# Substitutions in a minibinder against a GYD family protein

The target is a GYD family protein from Methanomicrobiales, or possibly one domain of it: MMFIALAKFKKSLSKEVVEQNMKDIETDTEGEIKYHGIYWTLGRYDTVVMFEAPDEKAAMNMVLRRADRMEIEMLVAVPADESHPSGPV

The starting design is a 63-residue minibinder: SPTVAMLKALIDQIGIGAIYTDSEKLVKSWKKEVEKYVKGRNFKIEIKKTPNGLYMLMAVELN

The predicted pose of the binder on its target:
Amino acid sequence: MMFIALAKFKKSLSKEVVEQNMKDIETDTEGEIKYHGIYWTLGRYDTVVMFEAPDEKAAMNMVLRRADRMEIEMLVAVPADESHPSGPV
Amino acid sequence: SPTVAMLKALIDQIGIGAIYTDSEKLVKSWKKEVEKYVKGRNFKIEIKKTPNGLYMLMAVELN
Repeated sequence: MMFIALAKFKKSLSKEVVEQNMKDIETDTEGEIKYHGIYWTLGRYDTVVMFEAPDEKAAMNMVLRRADRMEIEMLVAVPADESHPSGPV
Repeated sequence: SPTVAMLKALIDQIGIGAIYTDSEKLVKSWKKEVEKYVKGRNFKIEIKKTPNGLYMLMAVELN
């Protein structure tokens, strides 16, 4: 299943916050999480990630692991490739 | 590249940043661009790979 996480850090960006975010992503990739895109964003959210996980439980575990540090809005995503045919198959 | 532009902003503002891709070719290209941007400044720039094939480009200011 594909997911999009829209995230904001609970603390202001700092060296400590960025270091912990790097460690969190590394931990995710040791498990069932496969990242397809990791974005630093401007505006309401600080980071937006696109990832693949086997089910909602795996996606929730990713959120819970960092819930003390981040506010996360989770979206279930379905590719719209057939509505946007931009590449050869 | 918007991705590299964000890393430049992060390192200028807080002295550390990371950007990610599953493309080895792309992460190597990013590293060259960031090395050029920080030329003459004391930065550590490193590529790390996770077991499942995600590449991280990290840049950290050294004191």

The site combines a helical stretch of the target, from Lys15 to Glu30, with strand residues from Lys34 to Trp40 and the loops nearby. The binder's first helix rests against target Trp40 and Leu13. Its first strand makes a backbone hydrogen bond to Trp40 and lays side chains along the helical stretch, while its second and third strands reach target Thr29 and Met22.

All structures and binding effects here come from computation, not measurement. Each step compares a variant with the working design, the best one so far.

## Step 1: G17Q

Binder Gly17, in the first strand, only brushes target Val18. With G17Q, the variant is predicted to underperform the starting design by a wide margin. It cannot be placed on the target with confidence, so there are no new contacts to read. There may simply be no room for a long side chain here.

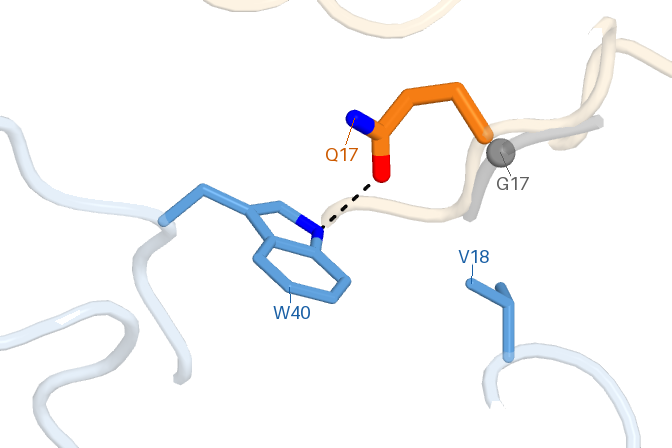
G17Q near target Val18 and Trp40, with the old residue in gray, the new one in orange and the target's residues in blue. Only one of the repeated predictions is pictured each time, with dashes for its possible hydrogen bonds; the discussion ignores those that don't recur across predictions.

## Step 2: I16Y and Y20W

In the binder's first strand, Ile16 lies against target Lys15, Val18 and Glu19, and Tyr20 against target Ile25 and Ile38. The I16Y, Y20W form is expected to grip the target less tightly. No reliable binding mode emerges. Both replacements are bulkier and could crowd the interface, but their effects cannot be separated.

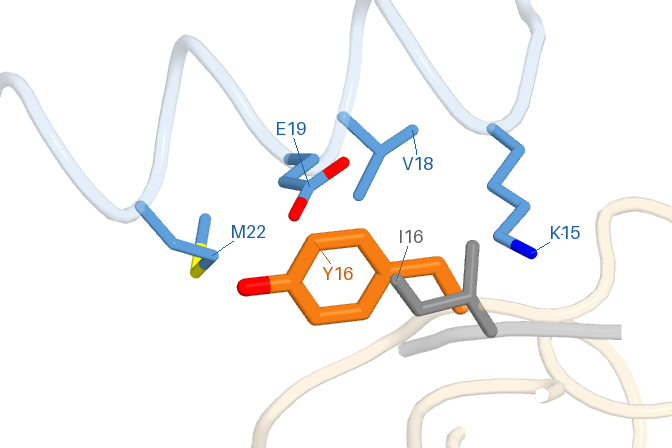
I16Y beside target Lys15, Val18, Glu19 and Met22.

## Step 3: A18V and T50Q

Binder Ala18, in the first strand, touches target Met22 and makes the backbone hydrogen bond to Trp40. Binder Thr50, in the second strand, rests on target Thr29. The computed outcome of A18V with T50Q is a large gain in binding, and this becomes the working design.

Binder Val18 keeps the backbone bond and meets the target's own Val18, while Gln50 adds a hydrogen bond to target Thr29. Binder Ile14 and Leu54 also gain packing. Valine suits a strand and offers more nonpolar surface than alanine, which may help, though either substitution could be responsible.

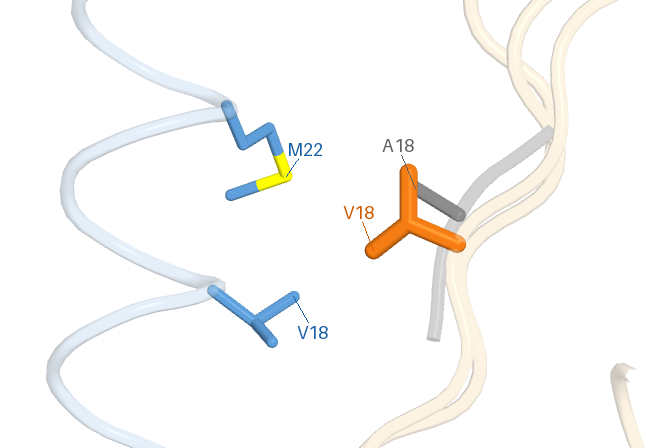
A18V with target Val18 and Met22.

## Step 4: D22E and M56R

Binder Asp22 sits in a loop without lasting target contact, and Met56, in the third strand, leans on target Met22. The D22E, M56R pair is predicted to outperform the working design, and both are carried forward.

Arg56 still covers target Met22 and adds a salt bridge to Glu26, while binder Glu22 just grazes target His36. Arginine's long stem and charged tip plausibly suit a nonpolar patch beside an acid, although M56R is not tested alone.

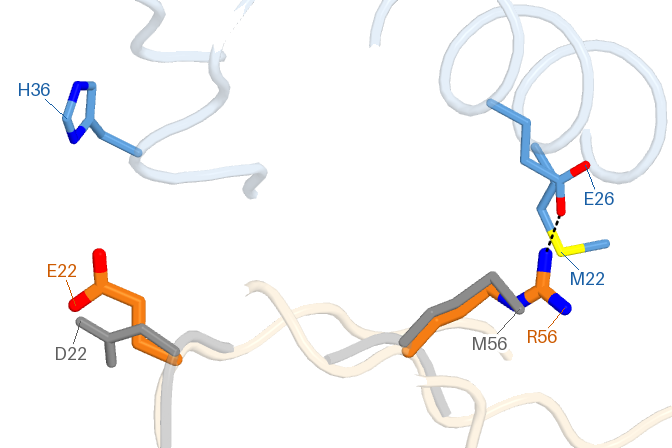
M56R and D22E with target Met22, Glu26 and His36.

## Step 5: N52L

Asn52, in a binder loop, now both touches target Thr29 and hydrogen-bonds to it. The N52L form is modelled as holding the target less tightly, so asparagine stays. Leucine lies against target Lys34 instead. Its side chain cannot hydrogen-bond, which is probably part of the cost.

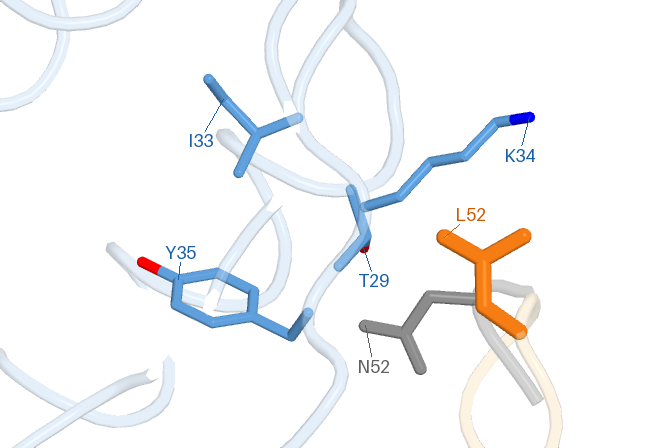
N52L among target Thr29, Ile33, Lys34 and Tyr35.

## Step 6: K48Q and L54Y

Binder Lys48, in the second strand, forms a salt bridge with target Glu26. Leu54, in the third, contacts target Tyr35, His36 and Ile38. The predicted result of K48Q with L54Y is a loss of binding.

Tyr54 keeps that packing and hydrogen-bonds to the target backbone at His36 and Gly37. However, Gln48 hardly reaches target Glu26, and binder Asn52 loses its bond to target Thr29. These losses may outweigh what tyrosine adds.

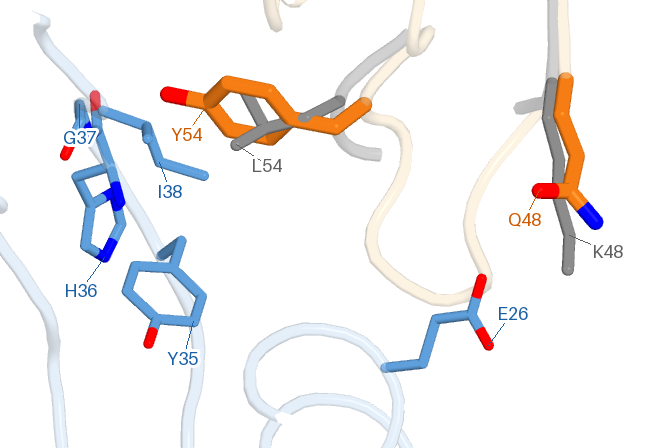
L54Y and K48Q with target Glu26, Tyr35, His36, Gly37 and Ile38.

## Step 7: Q50L

In the current working design, Gln50 only skims target Glu26 and Thr29. Q50L roughly matches that design in predicted binding and is not adopted. Leucine makes similarly faint contacts, now including target Ile25, and binder Asn52 loses its hydrogen bond to target Thr29. Neither side chain seems to contribute much at position 50 in this setting.

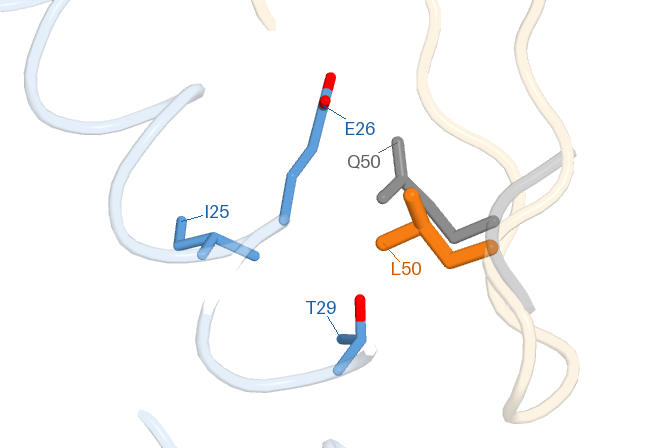
Q50L near target Ile25, Glu26 and Thr29.

## Step 8: I16E and E22H

Binder Ile16 nestles against target Lys15 and Val18, while binder Glu22 has only slight contact with target His36. The I16E, E22H form is expected to grip far less tightly, and its position on the target is uncertain. Putting a charge against target Val18, close to the acidic Glu19, is a likely problem, though the histidine may contribute.

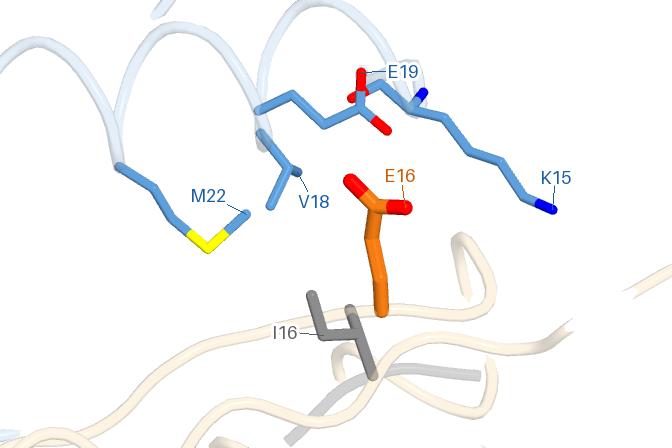
I16E beside target Lys15, Val18, Glu19 and Met22.

## Step 9: N52K

Binder Asn52 still rests on target Thr29 and hydrogen-bonds to it. The computed outcome of N52K is a gain in binding, and lysine joins the working design.

Lys52 hydrogen-bonds to the target backbone at Thr29 and Gly31 and lies along Glu32, Ile33 and Lys34. The end of a helix exposes carbonyl oxygens, and lysine appears long enough to reach them with its positive tip. Binder Glu22 and Gln50 gain hydrogen bonds and Pro51 meets target Glu30, although Arg56 loses its salt bridge.

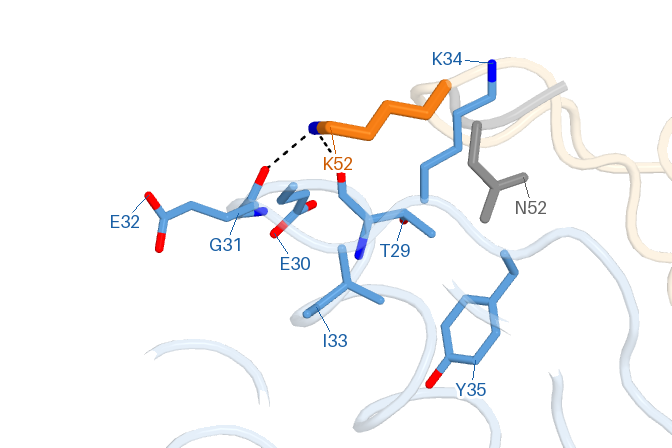
N52K with the target segment from Thr29 to Tyr35.

## Step 10: Y20L

Binder Tyr20 spans target Ile25 and Ile38, one in a helix and the other in a strand. Y20L is predicted to fall far short of the working design. The variant has no dependable placement on the target. Leucine is nonpolar but shorter and not flat, which suggests that reach and shape matter here.

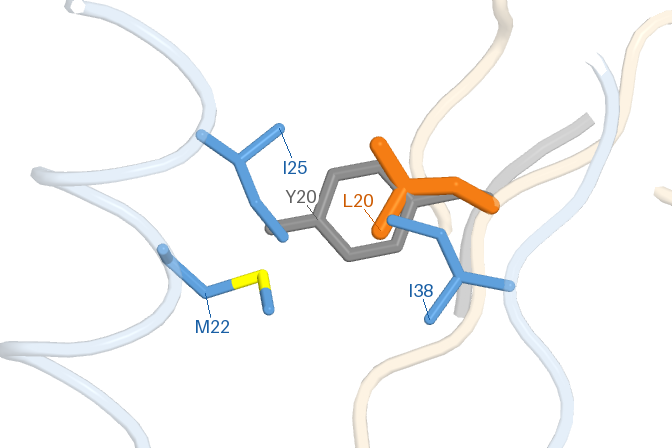
Y20L with target Met22, Ile25 and Ile38.

## Step 11: I14L and M58F

Ile14, in the binder's first helix, touches target Leu13 and Ser14, and Met58, in its third strand, touches target Met22. The I14L, M58F form is modelled as binding less tightly.

Both new residues keep those partners, but binder Val18, Lys52 and Leu54 each lose some packing, while Ile16 gains some. The altered shapes may shift how the binder sits, with no way to tell which substitution matters more.

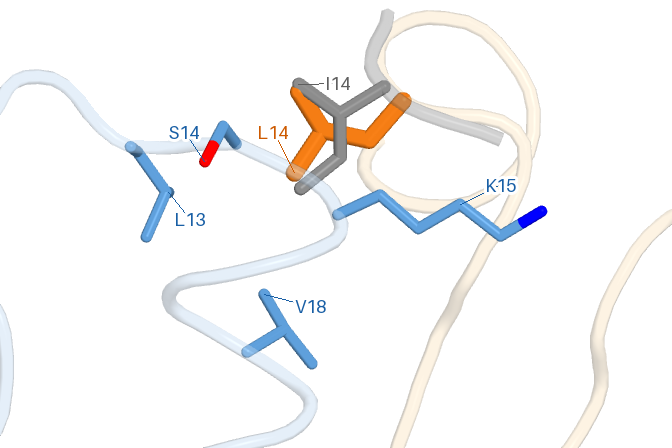
I14L beside target Leu13, Ser14, Lys15 and Val18.

## Step 12: I14D and Y20V

Binder Ile14 covers the target loop at Leu13 and Ser14, and Tyr20 covers target Ile25 and Ile38. The predicted effect of I14D with Y20V is a large loss of binding. No trustworthy complex results. Aspartate brings charge to a nonpolar contact and valine removes the ring, so either might be enough.

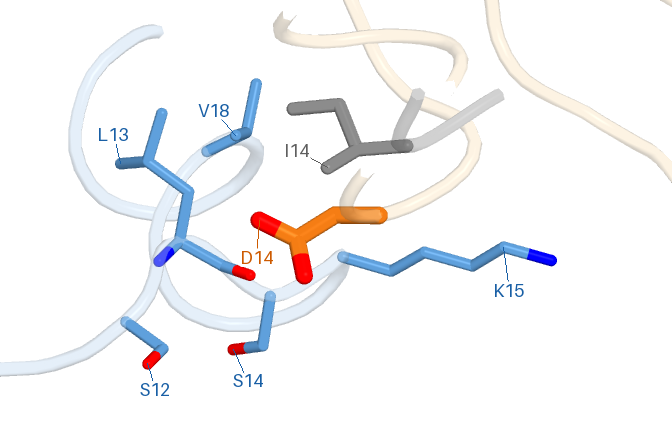
I14D with target Ser12, Leu13, Ser14, Lys15 and Val18.

## Step 13: I19V and Q50R

Ile19, in the binder's first strand, makes only glancing contact with target Trp40, and Gln50 hydrogen-bonds to target Thr29. Together, I19V and Q50R are computed to underperform the working design badly.

Val19 stays marginal, while Arg50 forms salt bridges with target Glu26 and Glu30. Binder Lys48 loses its own bridge to Glu26, and Lys52 and Leu54 lose some packing. Arginine may be competing for an acid that already has a partner.

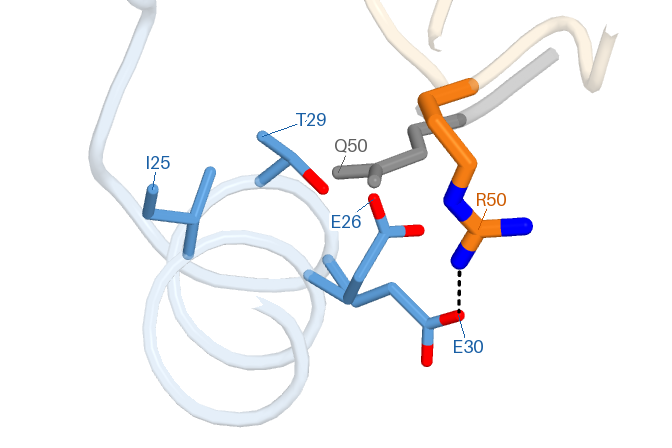
Q50R with target Ile25, Glu26, Thr29 and Glu30.

## Step 14: Q50R and K52T

Binder Gln50 bonds to target Thr29, and Lys52 to the target backbone at Thr29 and Gly31. The Q50R, K52T form is expected to hold the target much less tightly.

Binder Arg50 and Arg56 both pair with target Glu26, and Lys48 again loses out. Thr52 merely rests on target Thr29. Crowded positive charges and the missing backbone bonds could both play a part.

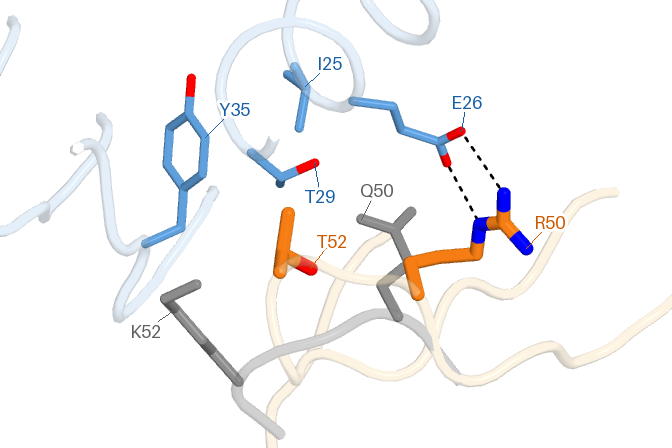
K52T and Q50R near target Ile25, Glu26, Thr29 and Tyr35, with the old binder laid onto the new pose.

## Step 15: Y20I

Y20I puts a branched aliphatic side chain where the ring of binder Tyr20 meets target Ile25 and Ile38. The modelled outcome is a large loss of binding, without a well-defined complex. Isoleucine is at home in strands, so the likelier explanation, as with leucine, is that it cannot stand in for tyrosine against the target.

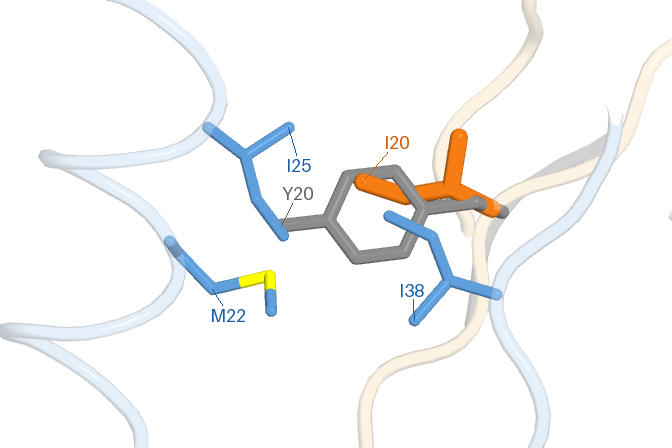
Y20I with target Met22, Ile25 and Ile38.

## Step 16: M6I and I19T

Met6, in the binder's first helix, lies against target Trp40 and Leu42, while binder Ile19 scarcely reaches Trp40. M6I with I19T is predicted to trail the working design by a long way. The binding geometry is too uncertain for contacts to explain why. Isoleucine may lack methionine's flexible reach, or polar threonine may unsettle the binder's own packing.

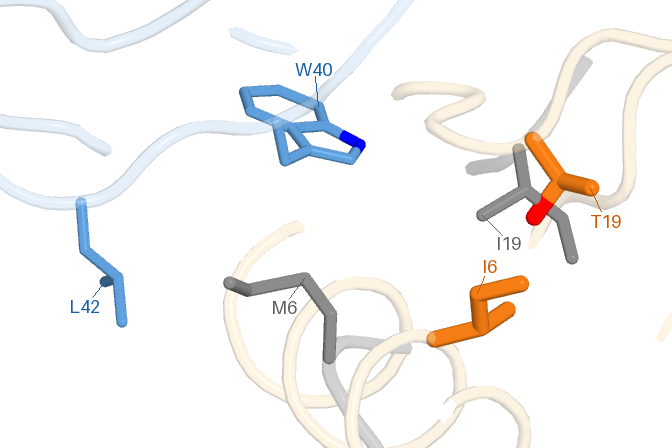
M6I and I19T near target Trp40 and Leu42, with the variant laid onto the earlier design's pose.

## Step 17: I19V and Q50L

Binder Ile19 sits at the fringe of target Trp40, and Gln50 holds its hydrogen bond to target Thr29. The I19V, Q50L form is predicted to grip more tightly and becomes the working design.

Val19 remains peripheral. Leu50 settles against target Glu26, and binder Arg56 regains its salt bridge there alongside Lys48, though Glu22, Lys52 and Leu54 give up some contact. This variant differs from step 13 only at position 50, so leucine is favored over arginine, perhaps because it leaves the acid to its neighbors. Since Q50L alone changes little in step 7, the gain may depend on Val19 or on the arrival of Lys52.

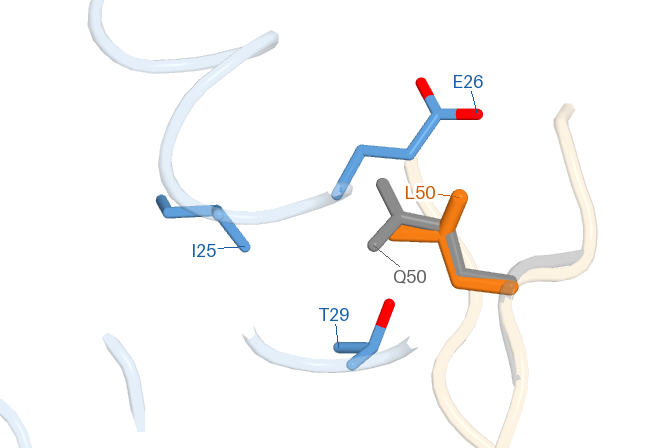
Q50L beside target Ile25, Glu26 and Thr29.

## Step 18: K52T

Binder Lys52 bonds to the target backbone at Thr29 and Gly31 and runs along Ile33 and Lys34. The computed result of K52T alone is a loss of binding. Threonine touches target Thr29 and Lys34 without those bonds, and binder Leu50 and Pro51 lose packing. It is probably too short to do lysine's job.

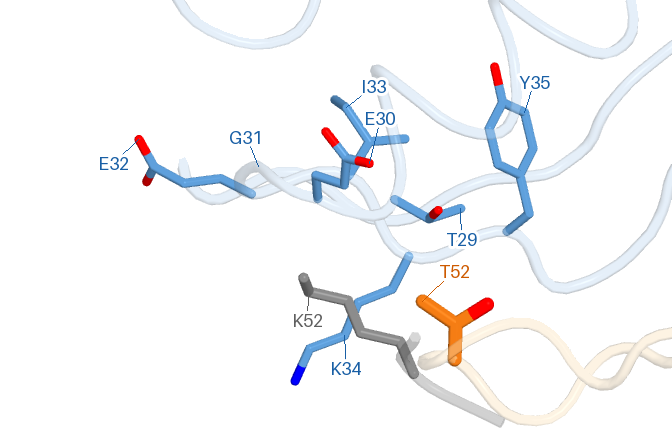
K52T with the target segment from Thr29 to Tyr35.

## Step 19: P51K and M58K

Pro51, in the binder's second strand, contacts target Thr29 and Glu30, and binder Met58 contacts target Met22. P51K with M58K about matches the working design in predicted binding, so neither is kept. Both lysines retain those partners, and binder Glu22 and Leu50 pick up contacts. Lysine's hydrocarbon stem may be enough to replace the original packing.

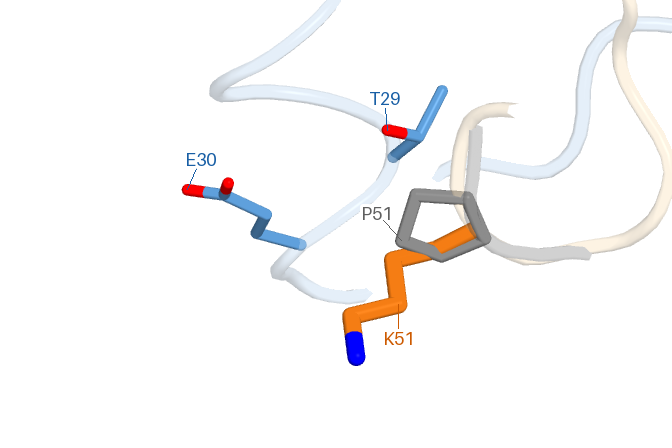
P51K with target Thr29 and Glu30.

## The resulting design

The best design overall comes from step 17 and is predicted to bind far better than the start. It carries A18V, I19V, D22E, T50L, N52K and M56R, and its interface is modelled with confidence.

Its sequence is: SPTVAMLKALIDQIGIGVVYTESEKLVKSWKKEVEKYVKGRNFKIEIKKLPKGLYRLMAVELN

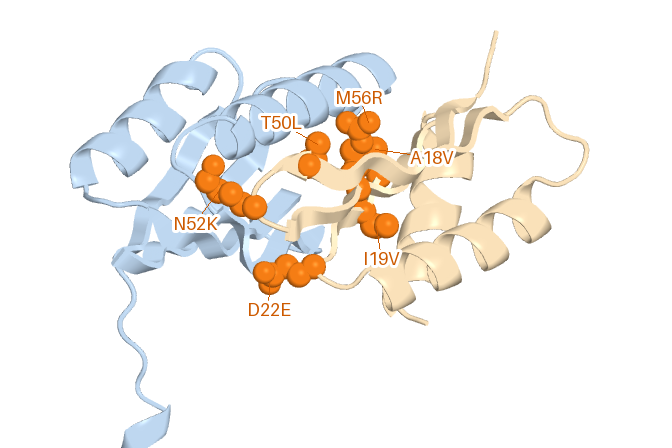
The final complex, with the target in pale blue, the binder in pale orange and side chains that differ from the start as orange spheres.

## What this target wants from a binder

The predictions favor a largely nonpolar center built on the binder's first strand: Ile16 against target Lys15 and Val18, a compact valine at 18 with its backbone bonded to target Trp40, and Tyr20 across target Ile25 and Ile38. From the binder's helix, Met6 and Leu10 cover target Trp40, and Ile14 covers target Leu13.

Toward the edge, they favor long, positive side chains in particular places. Lysine at binder position 52, reaching the target backbone at Thr29 and Gly31, has the most direct support. Binder Lys48 and Arg56 share target Glu26, with an uncharged residue at position 50 beside them. Positions 51 and 58 appear to tolerate lysine.

The predictions argue against glutamine at binder position 17, aliphatic replacements for Tyr20, arginine at 50, and leucine or threonine at 52. Acids at 14 or 16 and removal of Lys48 also look unfavorable, though that evidence comes only from paired substitutions.